# Mutational analysis of an antibody Fv directed at quinol monooxygenase YgiN

The target was the quinol monooxygenase YgiN from Streptomyces, possibly a single domain of it. The binding site combined a helical surface with neighbouring strands and loops, presenting both charged and nonpolar side chains.

Target sequence: MNALNKPQEDLRTTVVIAGRVFVPVEEVETFVAEARATSYPLAAANPGNVLMSFCVEDAATGAVTVLEQWTSQEALDRHVATPEITALLTAWGPRIRNEVRRFDVDETDLRS

Starting Fv: VH: EVQLVESGGGLVQPGGSLRLSCAASGFDISDHFMHWVRQAPGKGLEWVGWIDLFADSTDYADSVKGRFTISADTSKNTAYLQMNSLRAEDTAVYYCARLRVNRDYWGQGTLVTVSS VL: DIQMTQSPSSLSASVGDRVTITCRASQDIIGLLAWYQQKPGKAPKLLIYSADKLKSGVPSRFSGSGSGTDFTLTISSLQPEDFATYYCQQESLVSRTFGQGTKVEIK

Modelled complex:
Amino acid sequence: MNALNKPQEDLRTTVVIAGRVFVPVEEVETFVAEARATSYPLAAANPGNVLMSFCVEDAATGAVTVLEQWTSQEALDRHVATPEITALLTAWGPRIRNEVRRFDVDETDLRS
Amino acid sequence: EVQLVESGGGLVQPGGSLRLSCAASGFDISDHFMHWVRQAPGKGLEWVGWIDLFADSTDYADSVKGRFTISADTSKNTAYLQMNSLRAEDTAVYYCARLRVNRDYWGQGTLVTVSS
Amino acid sequence: DIQMTQSPSSLSASVGDRVTITCRASQDIIGLLAWYQQKPGKAPKLLIYSADKLKSGVPSRFSGSGSGTDFTLTISSLQPEDFATYYCQQESLVSRTFGQGTKVEIK
């Protein structure tokens, strides 16, 4: 009678990465261009990617909105393990303030 | 139930080779990153490398790169660590592990001793 | 790779004490940090993931906090079974780098 105790990791739980990155204002356009050029083709080739978006929120403060959706933690790990992505994170990590968070979520259809 | 069982540890001379096995049950290794982590006697944990069979890729710590190779046989649900050009500092208990964000599974470890 | 530096390397404490262990990452890892417990002769066990989330079955006297580069593991009232070595591990890169460990010994 343990069907109600099934592990959450076997459910259709997605992983969402969401928040802001703050980049020096003189580098914000370079950051977004590099992030998109590296991340978008690789995410498109990863069947576990649902959404990948880097957008300037406020150029005056260097604010960039980051939104990613993945079908599993393993899909996200695979993306991060890609050498080009690892290089991007390593190169920009010391130069940005990162306020991005990771969420485990169940999808809900808002039309219902 | 998830289980990982390492085997193949033993005594080997410097410059020698040894292959470790990690037999997995309760999950398909093709769906997960498999990690090797080692611990020298009286020392801390050191990540050695990982394999992702889905993407057919691996990565290694600088201390073992070029000498160690991680592979797997999906028909046996088993990962391997091939260790070549062994050195005294490679003496350690070697663990295989499945390390997810919210769950960890470790084998019992297998001791490798590199000594003349 | 991301270097993880723990403090202290060891400490002595009595049953009932509040114990605090810190971990510093060499770069911003957001909240992507795990804490492991290891007893002699055994494999490590996950206690805390994502900086502050308790793994199922771990006693509530364990808690984690921190974000960015500075993280803390707290044991609110030390029990006899808590004498062990504790490791932080970054979850930001797949390479899973560990701190050097903190040994908690009985006083």

Residues were numbered sequentially along each chain, not by an antibody scheme. No binder was made or assayed, so all structures and binding effects are predictions. Each trial mutated the incumbent, the best design up to that point.

## 1. Light-chain Gly31Met

Binding was predicted to fall if light-chain Gly31Met was applied. This CDR-L1 glycine had no steady target contact, and the variant yielded no reliable pose. The loop may have needed glycine's small size or flexibility, but the contacts offered no explanation.

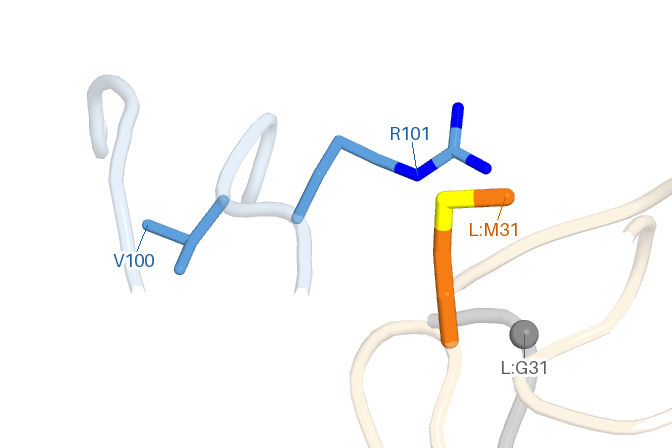
Light-chain Gly31Met with target Val100 and Arg101, showing the old side chain in gray, the new in orange and target residues in blue. Throughout, dashed lines are the polar contacts of just the one model drawn; a bond that most other predictions lack is treated as absent in the text.

## 2. Light-chain Leu32Glu

Light-chain Leu32Glu left predicted binding about level with the incumbent. The CDR-L1 leucine had rested against target Arg102, whereas glutamate made no steady contact despite its complementary charge. Elsewhere, light-chain Gln27 reached target Pro94, and heavy-chain Arg103 lost its salt bridge to target Glu9.

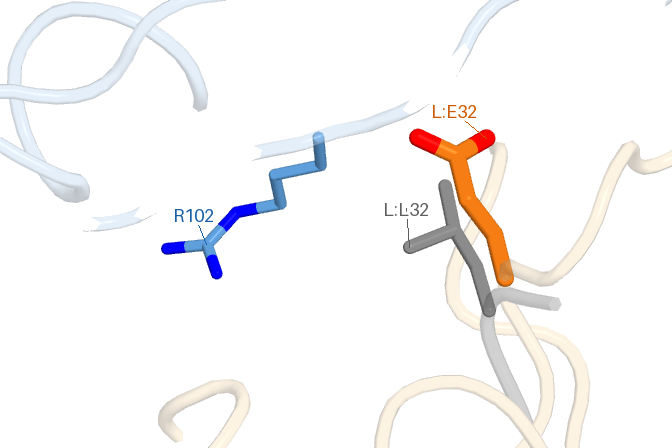
Light-chain Leu32Glu with target Arg102.

## 3. Heavy-chain His32Tyr

The heavy-chain His32Tyr variant showed improved predicted binding and became the incumbent. In CDR-H1, histidine's hydrogen bond to target Glu74 gave way to tyrosine packing against the same residue. The larger ring probably covered this part of the helix better.

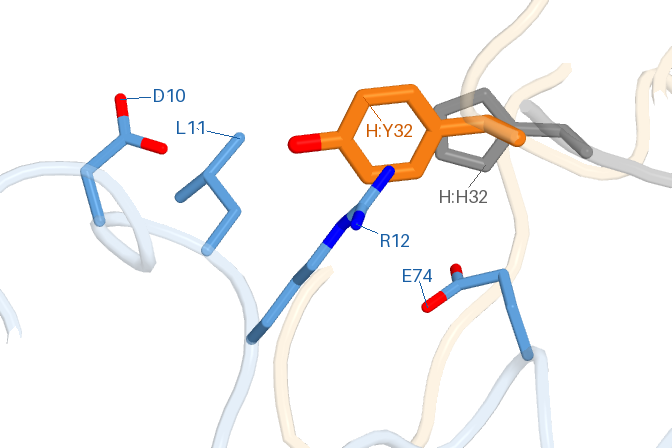
Heavy-chain His32Tyr with target Asp10, Leu11, Arg12 and Glu74.

## 4. Heavy-chain Arg100Ser

Heavy-chain Arg100Ser appeared strongly unfavorable to predicted binding. The CDR-H3 arginine had both lain against target Glu74 and formed a salt bridge with it, and with serine no dependable pose emerged. This incumbent seemed to rely on the arginine's reach or charge.

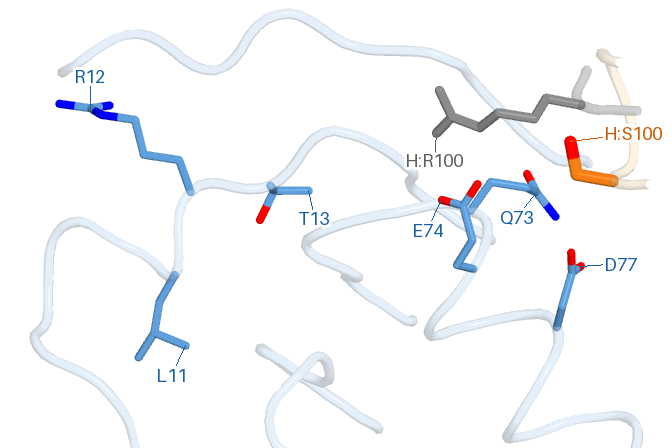
Heavy-chain Arg100Ser with target Gln73, Glu74 and Asp77.

## 5. Light-chain Arg96Met

When light-chain Arg96Met was evaluated, it was predicted to bind far more weakly than the incumbent. The CDR-L3 arginine had formed a salt bridge with target Asp77, and the variant could not be placed with confidence. Methionine is long and flexible but neutral, which suggested that the charge mattered.

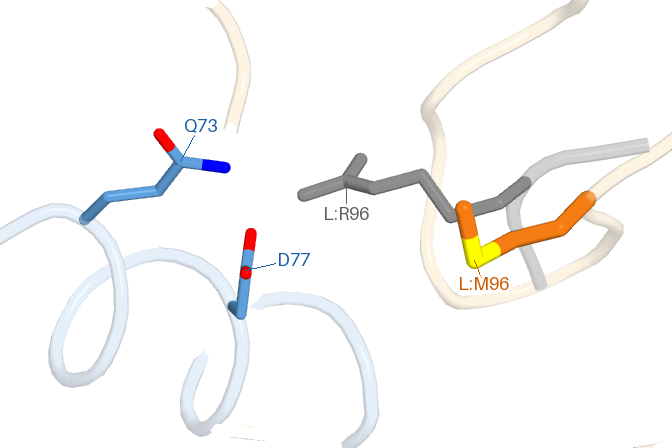
Light-chain Arg96Met, laid onto the earlier design's pose, with target Gln73 and Asp77.

## 6. Heavy-chain Arg103Lys

With heavy-chain Arg103Lys applied, binding was expected to stay about flat. This CDR-H3 arginine had no steady contact in the incumbent. Lysine kept the positive charge and only grazed target Glu9 and Asp10, while light-chain Ile30 lost contact with target Val100.

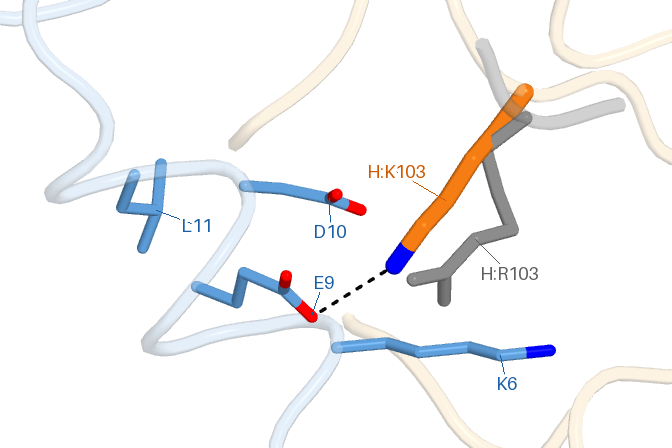
Heavy-chain Arg103Lys with target Glu9, Asp10 and Leu11.

## 7. Heavy-chain Tyr32Trp + Arg103Glu

Heavy-chain Tyr32Trp + Arg103Glu sent predicted binding far below the incumbent's. Tyrosine had packed against target Glu74, the arginine had lacked a steady partner, and the variant gave no trustworthy pose. Tryptophan may have been too bulky, or glutamate repelled by target Glu9 and Asp10, but the two effects could not be separated.

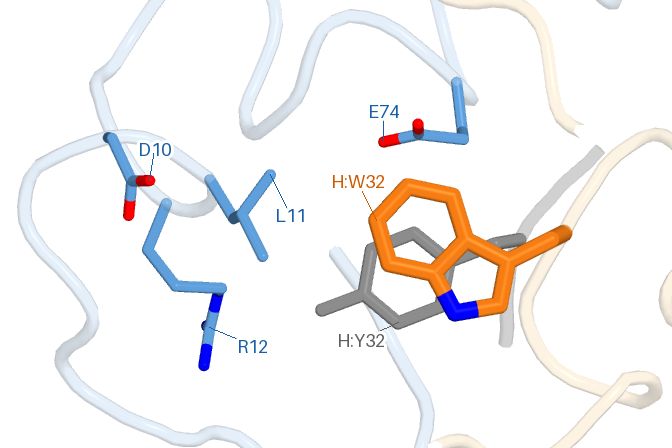
Heavy-chain Tyr32Trp with target Asp10, Leu11, Arg12 and Glu74.

## 8. Heavy-chain Phe54Tyr + light-chain Ser92Leu

The heavy-chain Phe54Tyr + light-chain Ser92Leu variant showed greatly improved predicted binding and became the incumbent. In CDR-H2, tyrosine lay against target Arg78 as phenylalanine had. In CDR-L3, leucine only brushed target Val80, like serine before it, although nearby light-chain Val94 gained packing there. These modest changes did not account for so large a gain, and neither mutation could be credited alone.

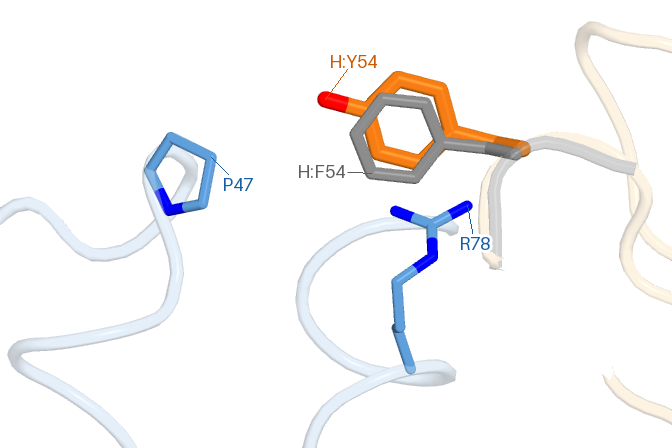
Heavy-chain Phe54Tyr with target Pro47 and Arg78.

## 9. Heavy-chain Ala55Glu + Arg100Tyr

Heavy-chain Ala55Glu + Arg100Tyr seemed unfavorable to binding in the model. Glutamate, like the CDR-H2 alanine, packed against target Arg78 without forming a salt bridge. Tyrosine kept the arginine's contact with target Gln73 and lay against Glu74, but the salt bridge to Glu74 was gone. Hydrogen bonds from heavy-chain Tyr32 to target Asp10 and from the heavy-chain Val101 backbone to target Gln73 also disappeared. These polar losses may have been costly, though neither mutation was isolated.

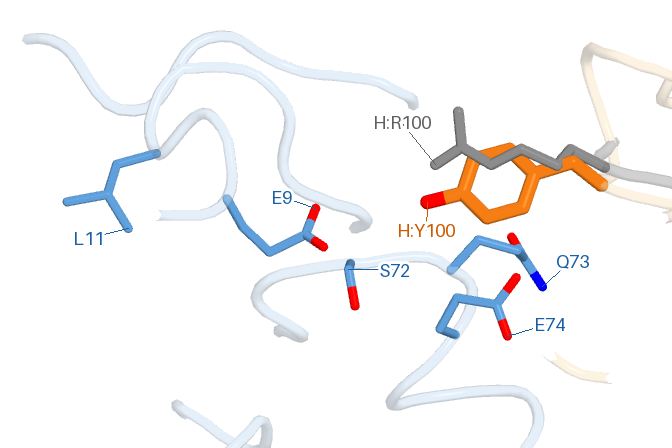
Heavy-chain Arg100Tyr with target Gln73 and Glu74.

## 10. Heavy-chain Tyr54Glu

On evaluation, heavy-chain Tyr54Glu was predicted to bind about as strongly as the incumbent, which was retained. Glutamate preserved the packing against target Arg78 and added a salt bridge. The charge pair may merely have offset the lost ring and the cost of shedding water.

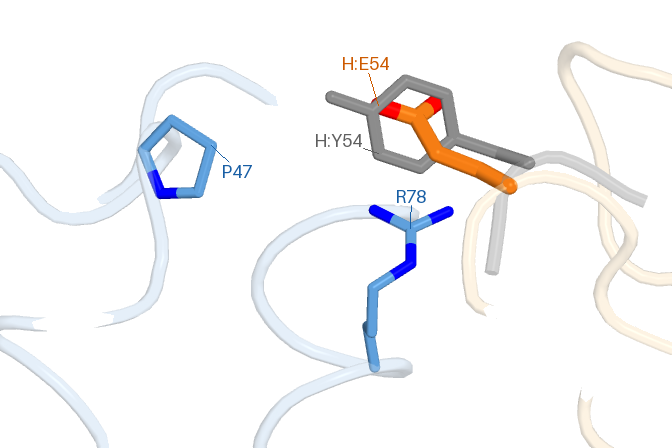
Heavy-chain Tyr54Glu with target Pro47 and Arg78.

## 11. Light-chain Arg96Trp

If light-chain Arg96Trp was introduced, binding was predicted to go down. Tryptophan lost the salt bridge to target Asp77 and found no steady partner. Heavy-chain Arg100 and Val101 also lost their contacts with target Gln73. Aromatic bulk was apparently no substitute for charge.

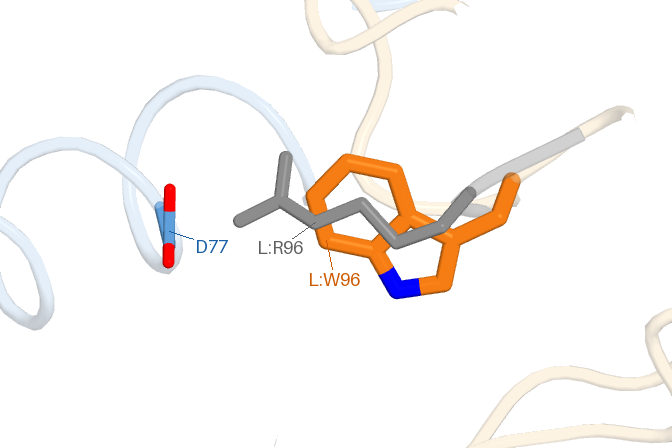
Light-chain Arg96Trp with target Asp77.

## 12. Light-chain Arg96Gly

Light-chain Arg96Gly lowered predicted binding relative to the incumbent. The salt bridge to target Asp77 again vanished without replacement, while heavy-chain Tyr32 lost target Asp10 and heavy-chain Arg100 lost target Gln73. Since flexible, bulky and minimal neutral residues had all fared worse, the missing positive charge was the likeliest common cause.

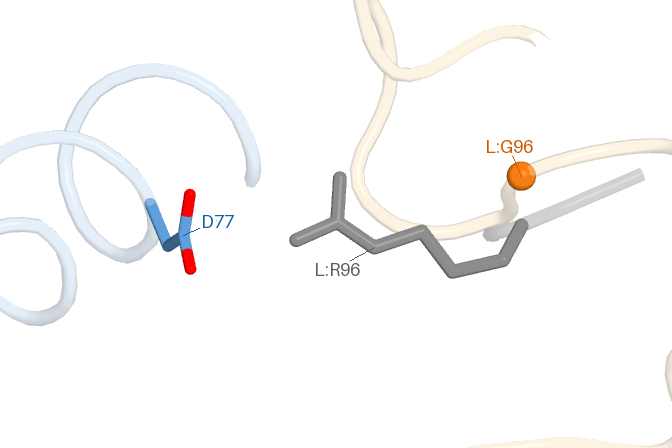
Light-chain Arg96Gly with target Asp77.

## 13. Heavy-chain Arg100Ser + light-chain Leu93Trp

The heavy-chain Arg100Ser + light-chain Leu93Trp variant showed stronger predicted binding and became the incumbent. Serine hydrogen-bonded to target Glu74, replacing the arginine's salt bridge and its packing against target Gln73. In CDR-L3, leucine had reached only target Thr86, whereas tryptophan spanned Val80, Thr86 and Leu89.

The pose shifted, and heavy-chain Asn102 gained a hydrogen bond to target Asp104. Heavy-chain Tyr32 lost target Asp10, and heavy-chain Val101 lost its backbone bond to target Gln73. Serine had been very damaging in trial 4, so its acceptance probably depended on the tryptophan, the mutations from trial 8, or both.

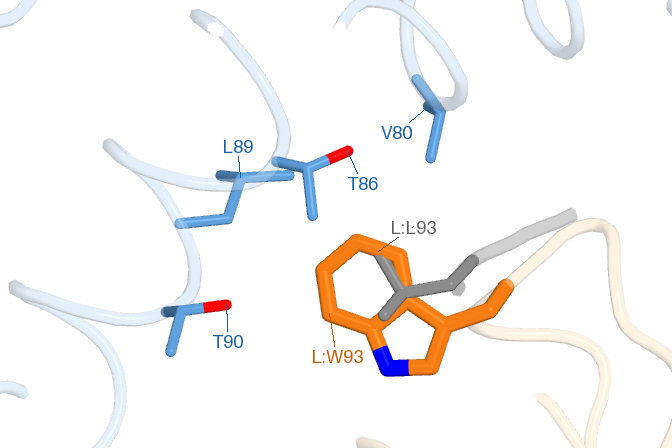
Light-chain Leu93Trp with target Val80, Thr86, Leu89 and Thr90.

## 14. Heavy-chain Asn102Ser

Heavy-chain Asn102Ser appeared favorable to predicted binding and was carried forward. The CDR-H3 asparagine's hydrogen bond to target Asp104 was lost, and serine made only glancing contact with target Arg102 and Asp104. Light-chain Leu32, however, regained its packing against target Arg102. The smaller residue may have let the binder settle closer to this strand.

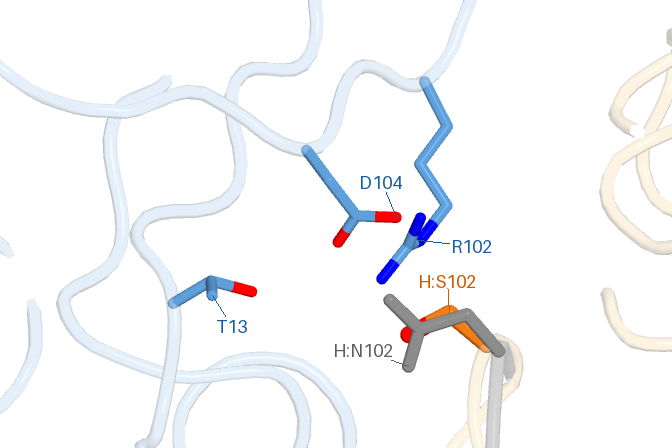
Heavy-chain Asn102Ser with target Thr13, Arg102 and Asp104.

## 15. Light-chain Trp93Leu

The reversion light-chain Trp93Leu was evaluated and predicted to bind more weakly than the incumbent. Leucine kept contact with target Leu89 but gave up Val80 and Thr86. New packing by heavy-chain Phe33 against target Ala81, and by heavy-chain Arg103 against target Glu9 and Leu11, did not compensate. This single change isolated a benefit of tryptophan, probably its broad coverage of a largely nonpolar patch.

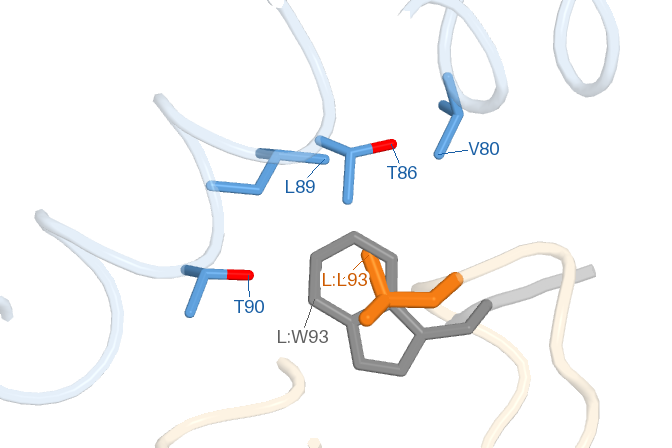
Light-chain Trp93Leu with target Val80, Thr86, Leu89 and Thr90.

## 16. Light-chain Leu32Val

With light-chain Leu32Val applied, binding was expected to decline. Leucine had rested against target Arg102, and the shorter valine made no steady contact. Glutamate had lost the same contact without penalty in trial 2, so its value may have depended on the newer pose, or valine's branching may have disturbed the loop.

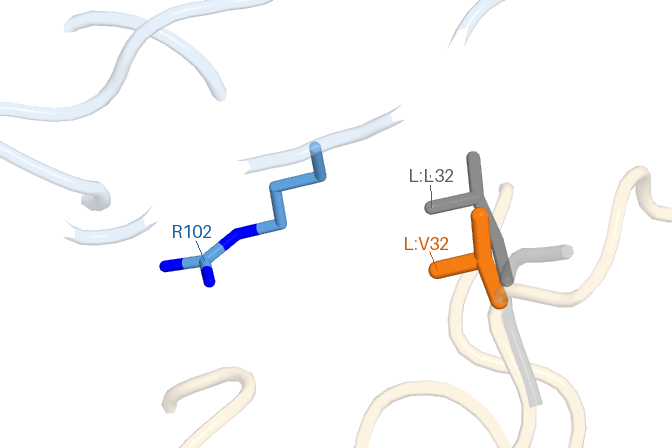
Light-chain Leu32Val with target Arg102.

## What the target favored

The best design came from trial 14 and was predicted to bind far better than the starting Fv, with a confidently modelled interface. It carried heavy-chain His32Tyr + Phe54Tyr + Arg100Ser + Asn102Ser and light-chain Ser92Leu + Leu93Trp.

Final Fv: VH: EVQLVESGGGLVQPGGSLRLSCAASGFDISDYFMHWVRQAPGKGLEWVGWIDLYADSTDYADSVKGRFTISADTSKNTAYLQMNSLRAEDTAVYYCARLSVSRDYWGQGTLVTVSS VL: DIQMTQSPSSLSASVGDRVTITCRASQDIIGLLAWYQQKPGKAPKLLIYSADKLKSGVPSRFSGSGSGTDFTLTISSLQPEDFATYYCQQELWVSRTFGQGTKVEIK

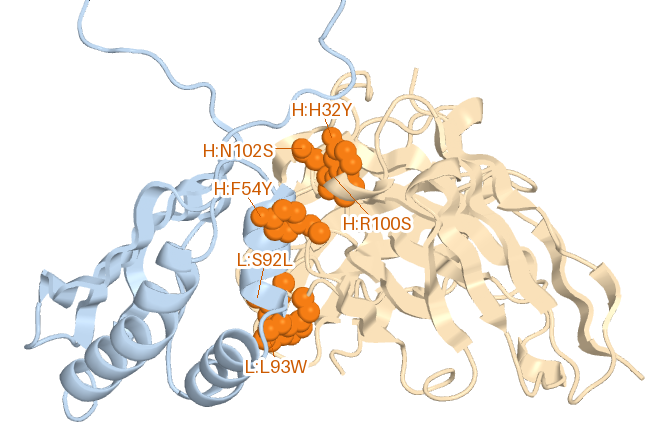
The final complex, with the target in pale blue, the binder in pale orange and side chains that differ from the start as orange spheres.

The predictions favored a positive charge at light-chain 96, where arginine paired with target Asp77, and a broad aromatic at light-chain 93 across target Val80, Thr86 and Leu89. Target Glu74 was best served by tyrosine at heavy-chain 32 and a polar partner at heavy-chain 100, either arginine or, in the later setting, serine. Target Arg78, held by heavy-chain Phe33, Asp52 and Ala55, accepted tyrosine or glutamate at heavy-chain 54. Near target Arg102, the models favored a small serine at heavy-chain 102 and leucine over valine at light-chain 32.

The predictions argued against neutral residues at light-chain 96, methionine in place of light-chain Gly31, and shortening heavy-chain Arg100 without supporting changes. Pairing Tyr32Trp with Arg103Glu, or Ala55Glu with Arg100Tyr, in the heavy chain was also disfavored. Acidic residues placed near the target's arginines brought no predicted gain, whereas fuller packing accompanied the improvements, provided the salt bridge to target Asp77 was kept.